MDVPVVKRKEYQLLSINDDSYVSLMDLDTCETKDDLKLPEGQLGDEIKQAFEKDESSISLAVVAACGEEAILGWKTMTK is the heading under which everything here sits: no binder residue matters except through what it meets on this protein. The target is the C-terminal domain of translation elongation factor IF5A from Tylenchina, a group of nematodes. IF5A helps ribosomes through stretches of protein that are hard to synthesize.

The binder is a nanobody, numbered sequentially along the chain shown. Its starting sequence is: QVQLQESGGGLVQAGGSLRLSCVASGRGASMDYTVWFRQAPGKERKFVAAIRRTRTSYAESVKGRFTISRDNAKNTVHLQMNSLKPEDTAVYYCHSYQFRYREHYWGKGTQVTVSS

The site has three characters. A greasy patch of M25, L27 and C30 meets the nanobody's framework residues F37, R45, F47 and W106, with H95 also on M25. Beside it runs a more polar strand, Q12 to N17, with S23 close by. Around these sit acidic residues: E52, D54 and E55 on one side, D19 and D34 on the other. Arginines at 52, 53 and 55 face the first acidic group, while Y33, Y97, F99, R102 and H104 cover the strand and the second.

Structures and outcomes alike are computed, not measured: each shift in binding reflects how a structure prediction model scores that variant's interface.

### Candidate 1: positions 97 and 102

The changes are Y97->I and R102->S, both in CDR3. Y97 packs on target L14, S15 and S23 and hydrogen-bonds to N17 and S23. R102 packs on N17 and forms a salt bridge with D19.

Together they are predicted to be harmful, and the working design stays as it is. The model doesn't settle on a placement for either new side chain. Isoleucine cannot hydrogen-bond through its side chain and serine carries no charge, so lost polar contacts are a plausible cause, but the two effects can't be separated.

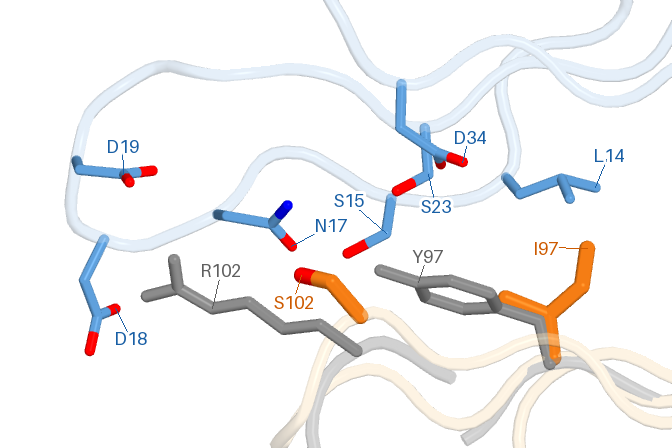
Y97->I and R102->S, modelled onto the earlier design's pose, near target residues L14, N17, S23 and D19. Each close-up shows one of several predicted models, with close polar atoms joined by dashes; a bond that most other predictions lack is treated as absent in the text.

### Candidate 2: positions 57 and 95

This candidate combines S57->D in CDR2 with H95->N in CDR3. The binder's S57 makes only slight contact with the target's own S57, while H95 packs on M25.

The predicted loss is large, so the pair is dropped. Neither new residue has a reliable modelled position. An added negative charge near an acidic region may be unwelcome, though H95->N could be to blame just as well.

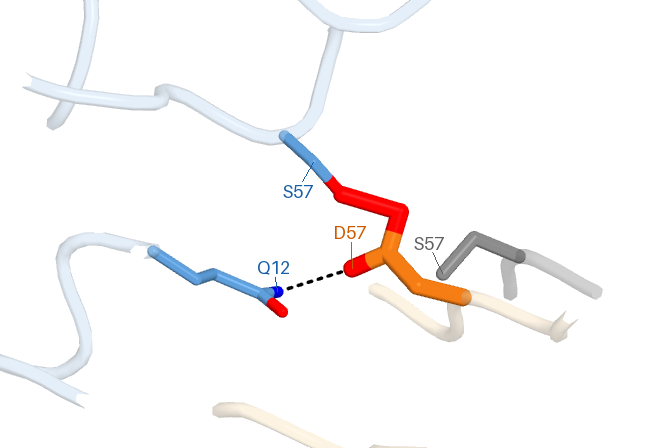
S57->D on the binder, near target residues Q12 and S57.

### Candidate 3: positions 52 and 53

Here two neighboring CDR2 arginines change: R52->K and R53->P. R52 packs on F51 and D54, hydrogen-bonds to the backbone of F51 and pairs with the charge of D54. R53 also forms a salt bridge with D54.

Binding is predicted to weaken greatly, and the working design is unchanged. The new contacts can't be read with confidence. Proline removes one positive charge beside an acidic loop, which probably hurts, but this pair alone doesn't show how much the lysine matters.

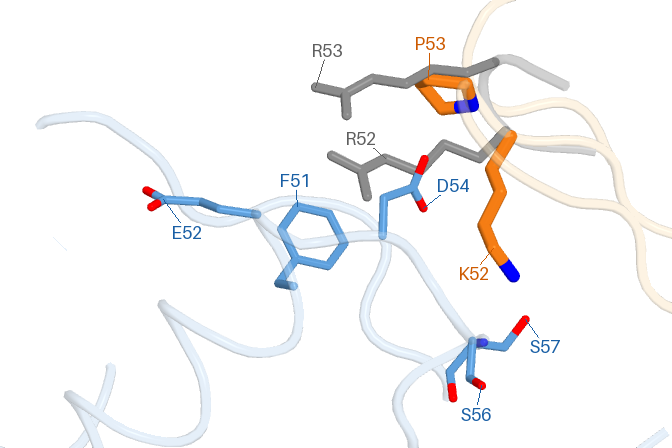
R52->K and R53->P, modelled onto the earlier design's pose, near target residues F51, E52 and D54.

### Candidate 4: positions 57 and 99

S57->G comes together with F99->W. The binder's S57 still has only its slight contact with target S57, and F99 packs on S15.

This pair is predicted to be very harmful and goes no further. No dependable contacts emerge for either residue. Tryptophan is bulkier than phenylalanine and may fit poorly against the small S15, but glycine's share in the loss is unknown.

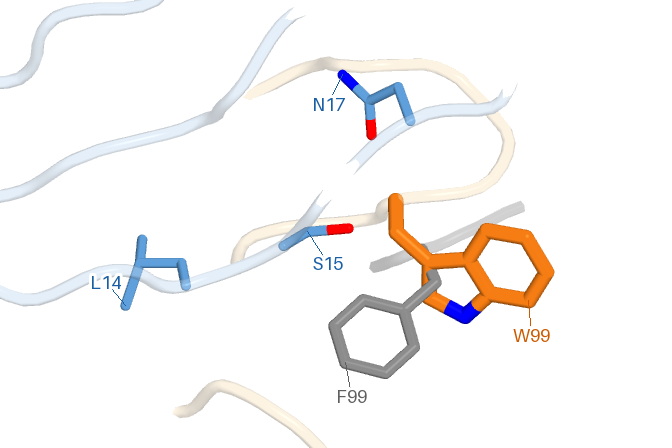
F99->W, near target residues L14, S15 and N17.

### Candidate 5: position 57

A single change, S57->N, replaces the same lightly engaged CDR2 serine.

The change is predicted to be helpful, and N57 is carried forward. N57 now hydrogen-bonds to target S57, while F99 gives up its packing on S15. Asparagine is longer than serine and remains polar and uncharged, which likely lets it reach its polar neighbor.

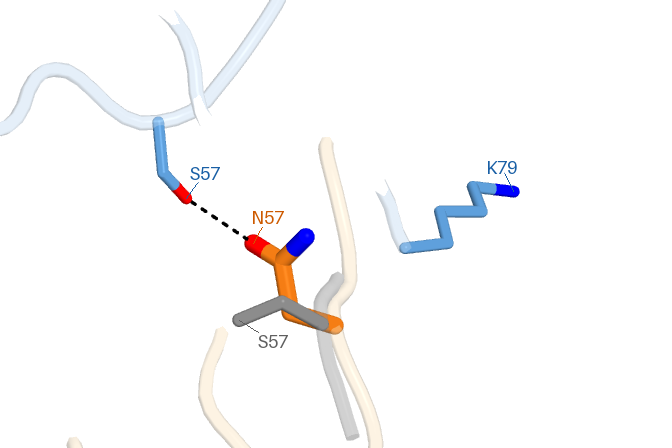
S57->N on the binder, near target residues S57 and K79.

### Candidate 6: positions 52 and 97

R52->Y and Y97->F are made on the design with N57. R52 holds F51 and D54 as before, and Y97 still packs on L14, S15 and S23 with hydrogen bonds to N17 and S23.

A large predicted loss follows, and neither change is kept. The modelled contacts are too uncertain to interpret. Tyrosine lacks arginine's positive charge, and phenylalanine lacks tyrosine's hydroxyl; either could contribute.

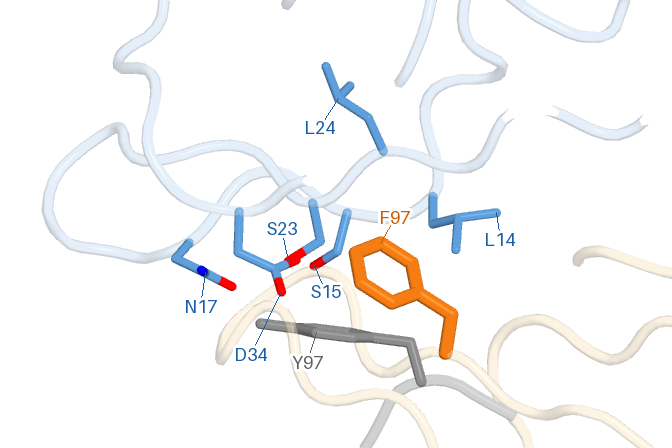
R52->Y and Y97->F, with Y97->F shown modelled onto the earlier design's pose near target residues L14, S15, N17 and S23.

### Candidate 7: position 33

In CDR1, Y33->L replaces a tyrosine that packs on L14 and hydrogen-bonds to Q12.

Alone, this change is predicted to weaken binding severely, so Y33 remains. The model offers no trustworthy placement for L33. Leucine is greasy enough for L14 but has neither an aromatic ring nor a polar group, so it likely can't do both of tyrosine's jobs.

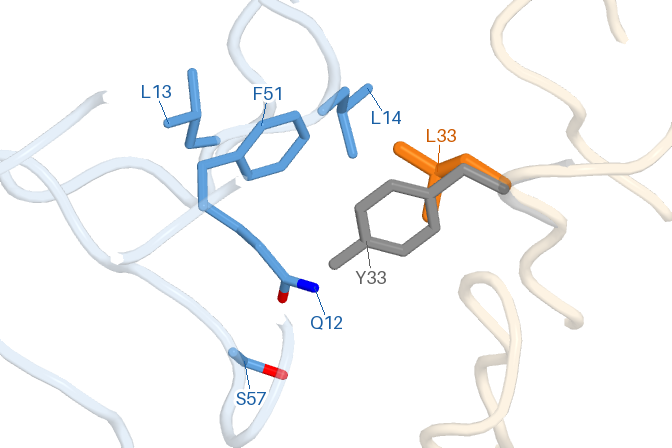
Y33->L, modelled onto the earlier design's pose, near target residues Q12 and L14.

### Candidate 8: positions 97 and 99

Two CDR3 changes arrive together: Y97->H and F99->T. Y97 has the packing and hydrogen bonds described above. F99 now packs on N17.

The pair is predicted to strengthen binding and becomes part of the working design. H97 keeps its packing on L14 and S23 and hydrogen-bonds to S15. T99 packs on S15, and its backbone hydrogen-bonds to N17. Smaller, more polar side chains plausibly suit this serine-rich strand, though the gain belongs to the pair, not to either residue alone.

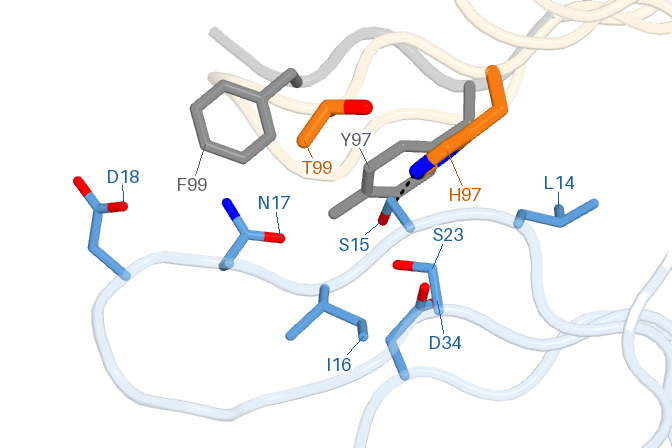
Y97->H and F99->T, near target residues L14, S15, N17 and S23.

### Candidate 9: position 52

R52->K now stands alone. R52 still packs on F51 and D54, hydrogen-bonds to the backbone of F51 and forms a salt bridge with D54.

The predicted loss is again large, and R52 stays. No reliable new contacts can be described. Because lysine keeps the positive charge, charge alone seems insufficient here; arginine's larger, flatter charged group, able to make several hydrogen bonds, is probably what counts.

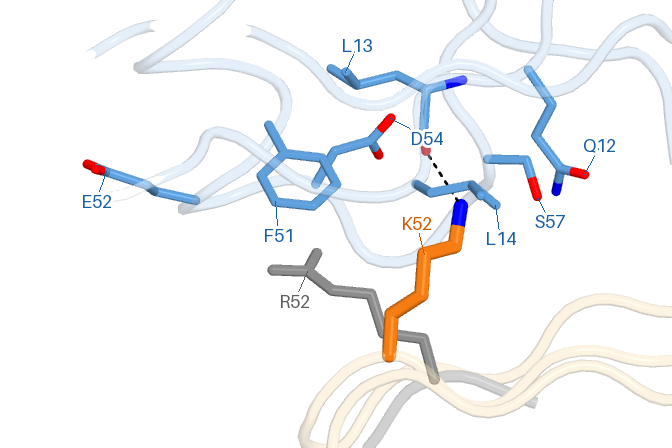
R52->K, near target residues F51, E52 and D54.

### Candidate 10: positions 33 and 53

This candidate carries Y33->H and R53->K. Y33 packs on Q12 and L14 and hydrogen-bonds to Q12. R53 now forms its salt bridge with E52.

The combination is predicted to be strongly harmful and is set aside. H33 hydrogen-bonds to the backbone of L14, but K53 only grazes D54. New hydrogen bonds from R55 to the backbones of D54 and E55, and from N57 to Q12, don't rescue it. The loss of R53's salt bridge is a likely factor, with Y33->H possibly adding to it.

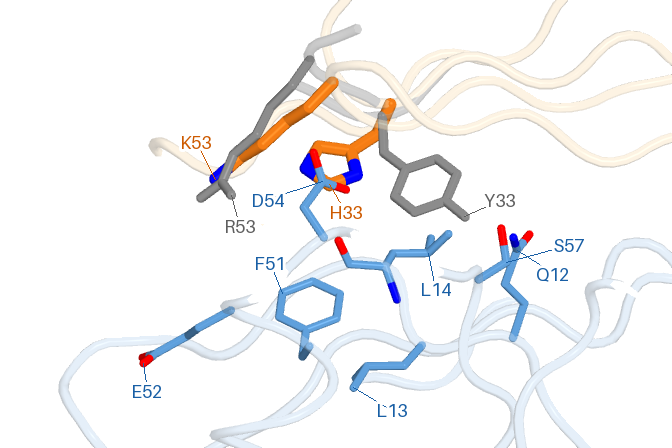
Y33->H and R53->K, near target residues Q12, L14, E52 and D54.

### Candidate 11: position 104

H104->G removes a CDR3 side chain that packs on T32 and hydrogen-bonds to D34.

This single change is predicted to cost a great deal, and H104 is retained. G104 has no lasting contact with the target. R102 gains hydrogen bonds to S23 and to the backbone of D34, but E103 comes near D34, like charge to like. F37 loses L27 and T99 loses S15. Glycine has no side chain to replace histidine's contacts, the simplest explanation.

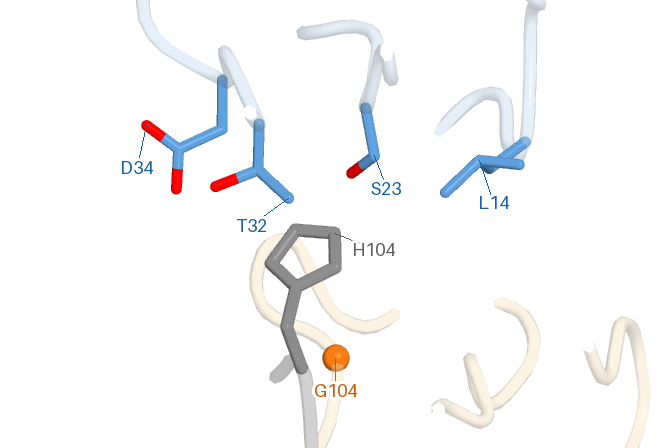
H104->G, near target residues T32 and D34.

### Candidate 12: position 97

H97->R alters the histidine that packs on L14 and S23 and hydrogen-bonds to S15.

Binding is predicted to weaken sharply, leaving H97 in place. The arginine's own contacts are unclear in the model. A long, charged side chain probably sits less comfortably than histidine against L14 and two serines.

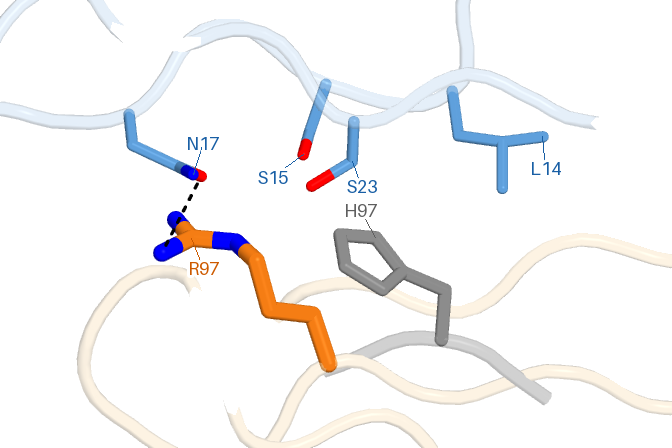
H97->R, near target residues L14, S15 and S23.

### Candidate 13: position 100

R100->L swaps a charged CDR3 residue for a greasy one. R100 has only a marginal contact with N17.

The change is predicted to be harmless, with binding about the same; the working design keeps R100. L100 has the same marginal contact, so there was little interaction to lose.

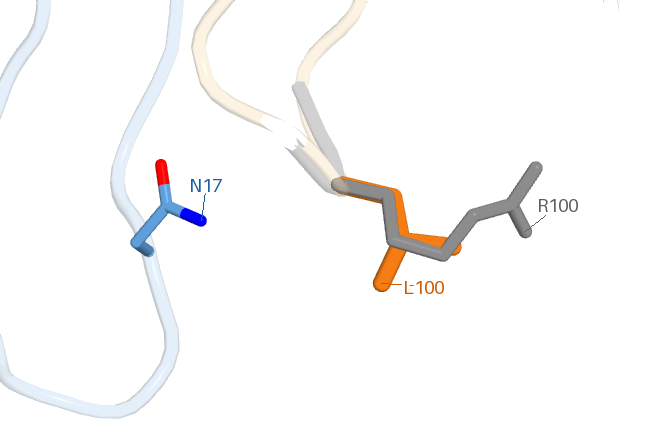
R100->L, near target residue N17.

### Candidate 14: positions 55 and 104

R55->Y in CDR2 joins H104->N in CDR3. R55 packs on D54, S56 and S57 of the target, with a salt bridge to D54 and a hydrogen bond to S57. H104 packs on T32 and hydrogen-bonds to D34.

Together they bring a large predicted loss and are not adopted. Y55 packs on E55 and S56 only; N104 keeps T32 but loses D34. R53 gains a salt bridge with D54, while H97 loses S23 and W106 loses M25. The missing contacts at both positions fit the loss, but it can't be divided between them.

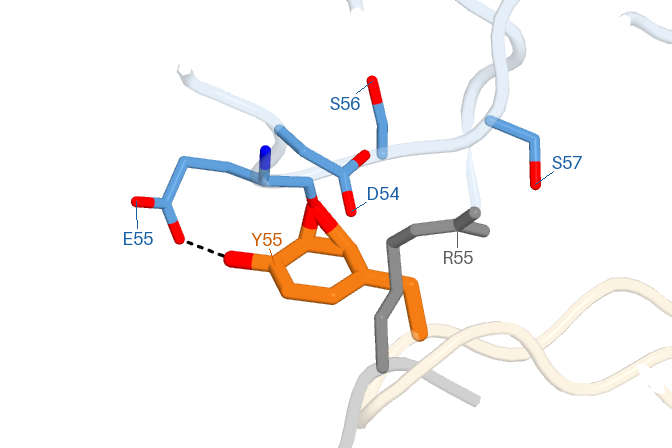
R55->Y, near target residues D54, E55, S56 and S57.

### Candidate 15: positions 33 and 97

Arginine goes in twice, as Y33->R and H97->R. Y33 packs on Q12 and L14 and hydrogen-bonds to Q12; H97 packs on L14 and S23 and hydrogen-bonds to S15.

The double change is predicted to be very harmful, and both original residues stay. Neither arginine finds a well-defined place in the model. Two charged side chains replacing aromatic ones around greasy L14 is a reasonable explanation.

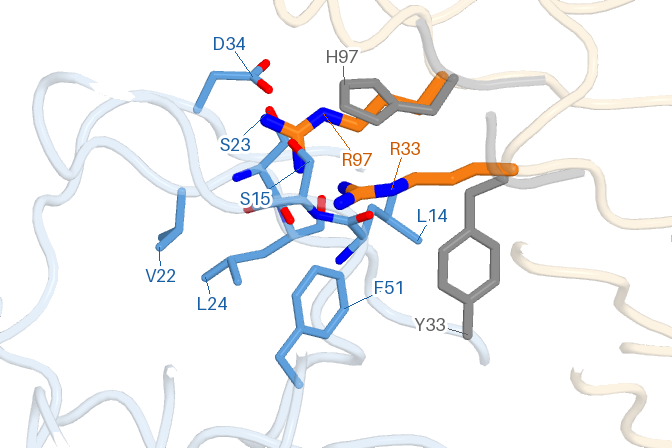
Y33->R and H97->R, modelled onto the earlier design's pose, near target residues L14, S15 and S23.

### Candidate 16: position 53

R53->M takes away the arginine that forms a salt bridge with E52.

On its own, it is predicted to weaken binding heavily, so R53 remains. M53 packs on D54, and T54 gains hydrogen bonds to D54 through both backbone and side chain. Yet R52 loses its packing on D54, and R55 loses its salt bridge there. Uncharged methionine can't pair with acidic residues, which likely outweighs the gains.

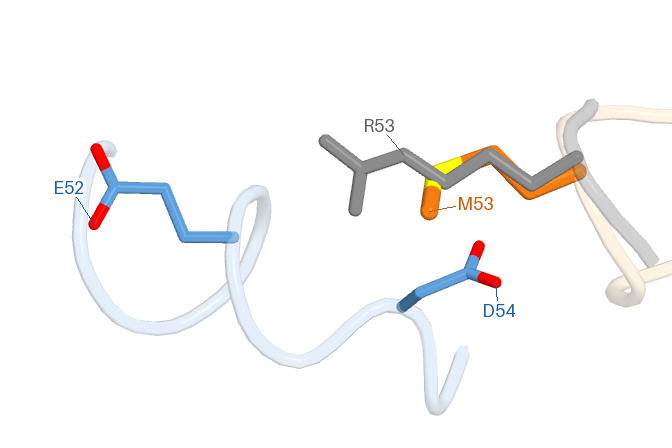
R53->M, near target residues E52 and D54.

### Candidate 17: positions 28 and 55

G28->D in CDR1 is paired with R55->M in CDR2. G28 has no lasting target contact. R55 packs on D54, S56 and S57, with a salt bridge to D54 and a hydrogen bond to S57.

This pair is predicted to be helpful and enters the working design. D28 still lacks a lasting contact. M55 keeps all of R55's packing, and its backbone hydrogen-bonds to D54. T54 also hydrogen-bonds to D54, through backbone and side chain, and N57 now packs on target S57, though R52 loses its packing on D54. Flexible methionine seems able to keep the packing without the charge, but G28->D may also contribute.

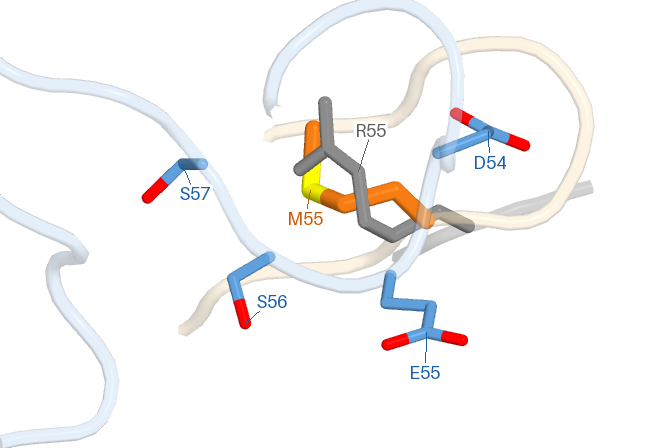
R55->M, near target residues D54, E55, S56 and S57.

### The best design

The last working design is the best overall, with a large predicted gain over the start. It carries G28->D, R55->M, S57->N, Y97->H and F99->T.

Final sequence: QVQLQESGGGLVQAGGSLRLSCVASGRDASMDYTVWFRQAPGKERKFVAAIRRTMTNYAESVKGRFTISRDNAKNTVHLQMNSLKPEDTAVYYCHSHQTRYREHYWGKGTQVTVSS

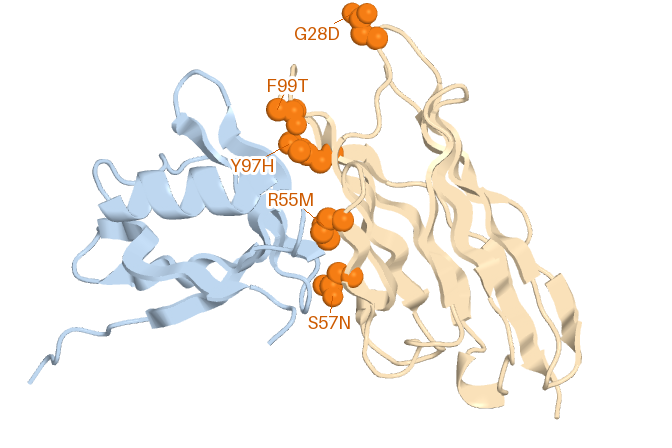
The whole final complex, with the target in pale blue, the binder in pale orange and the side chains that differ from the start as orange spheres.

### What this target wants from a binder

The predictions favor arginine at 52, against F51 and D54; even lysine alone is costly. They also favor arginine at 53, beside E52 and D54, where methionine alone is very harmful. Position 55 is different: methionine can replace arginine there, at least alongside G28->D. Positive charge helps near this acidic loop, but not equally at every position.

Position 57 suits asparagine, which reaches target S57. Aspartate and glycine appeared only in harmful pairs, so the case against them is weaker.

Along the strand, Y33 is best left alone: leucine fails by itself, and histidine and arginine fail in combinations. Histidine at 97 and threonine at 99 are favored as a pair, while arginine at 97 is best avoided. H104 should keep its side chain for T32 and D34. R102, with its salt bridge to D19, is worth keeping, though its only test came with another change.

The framework residues over M25, L27 and C30 were never changed, so their greasy packing is a sensible feature to preserve, not a tested rule. Position 100 looks tolerant, at least of leucine.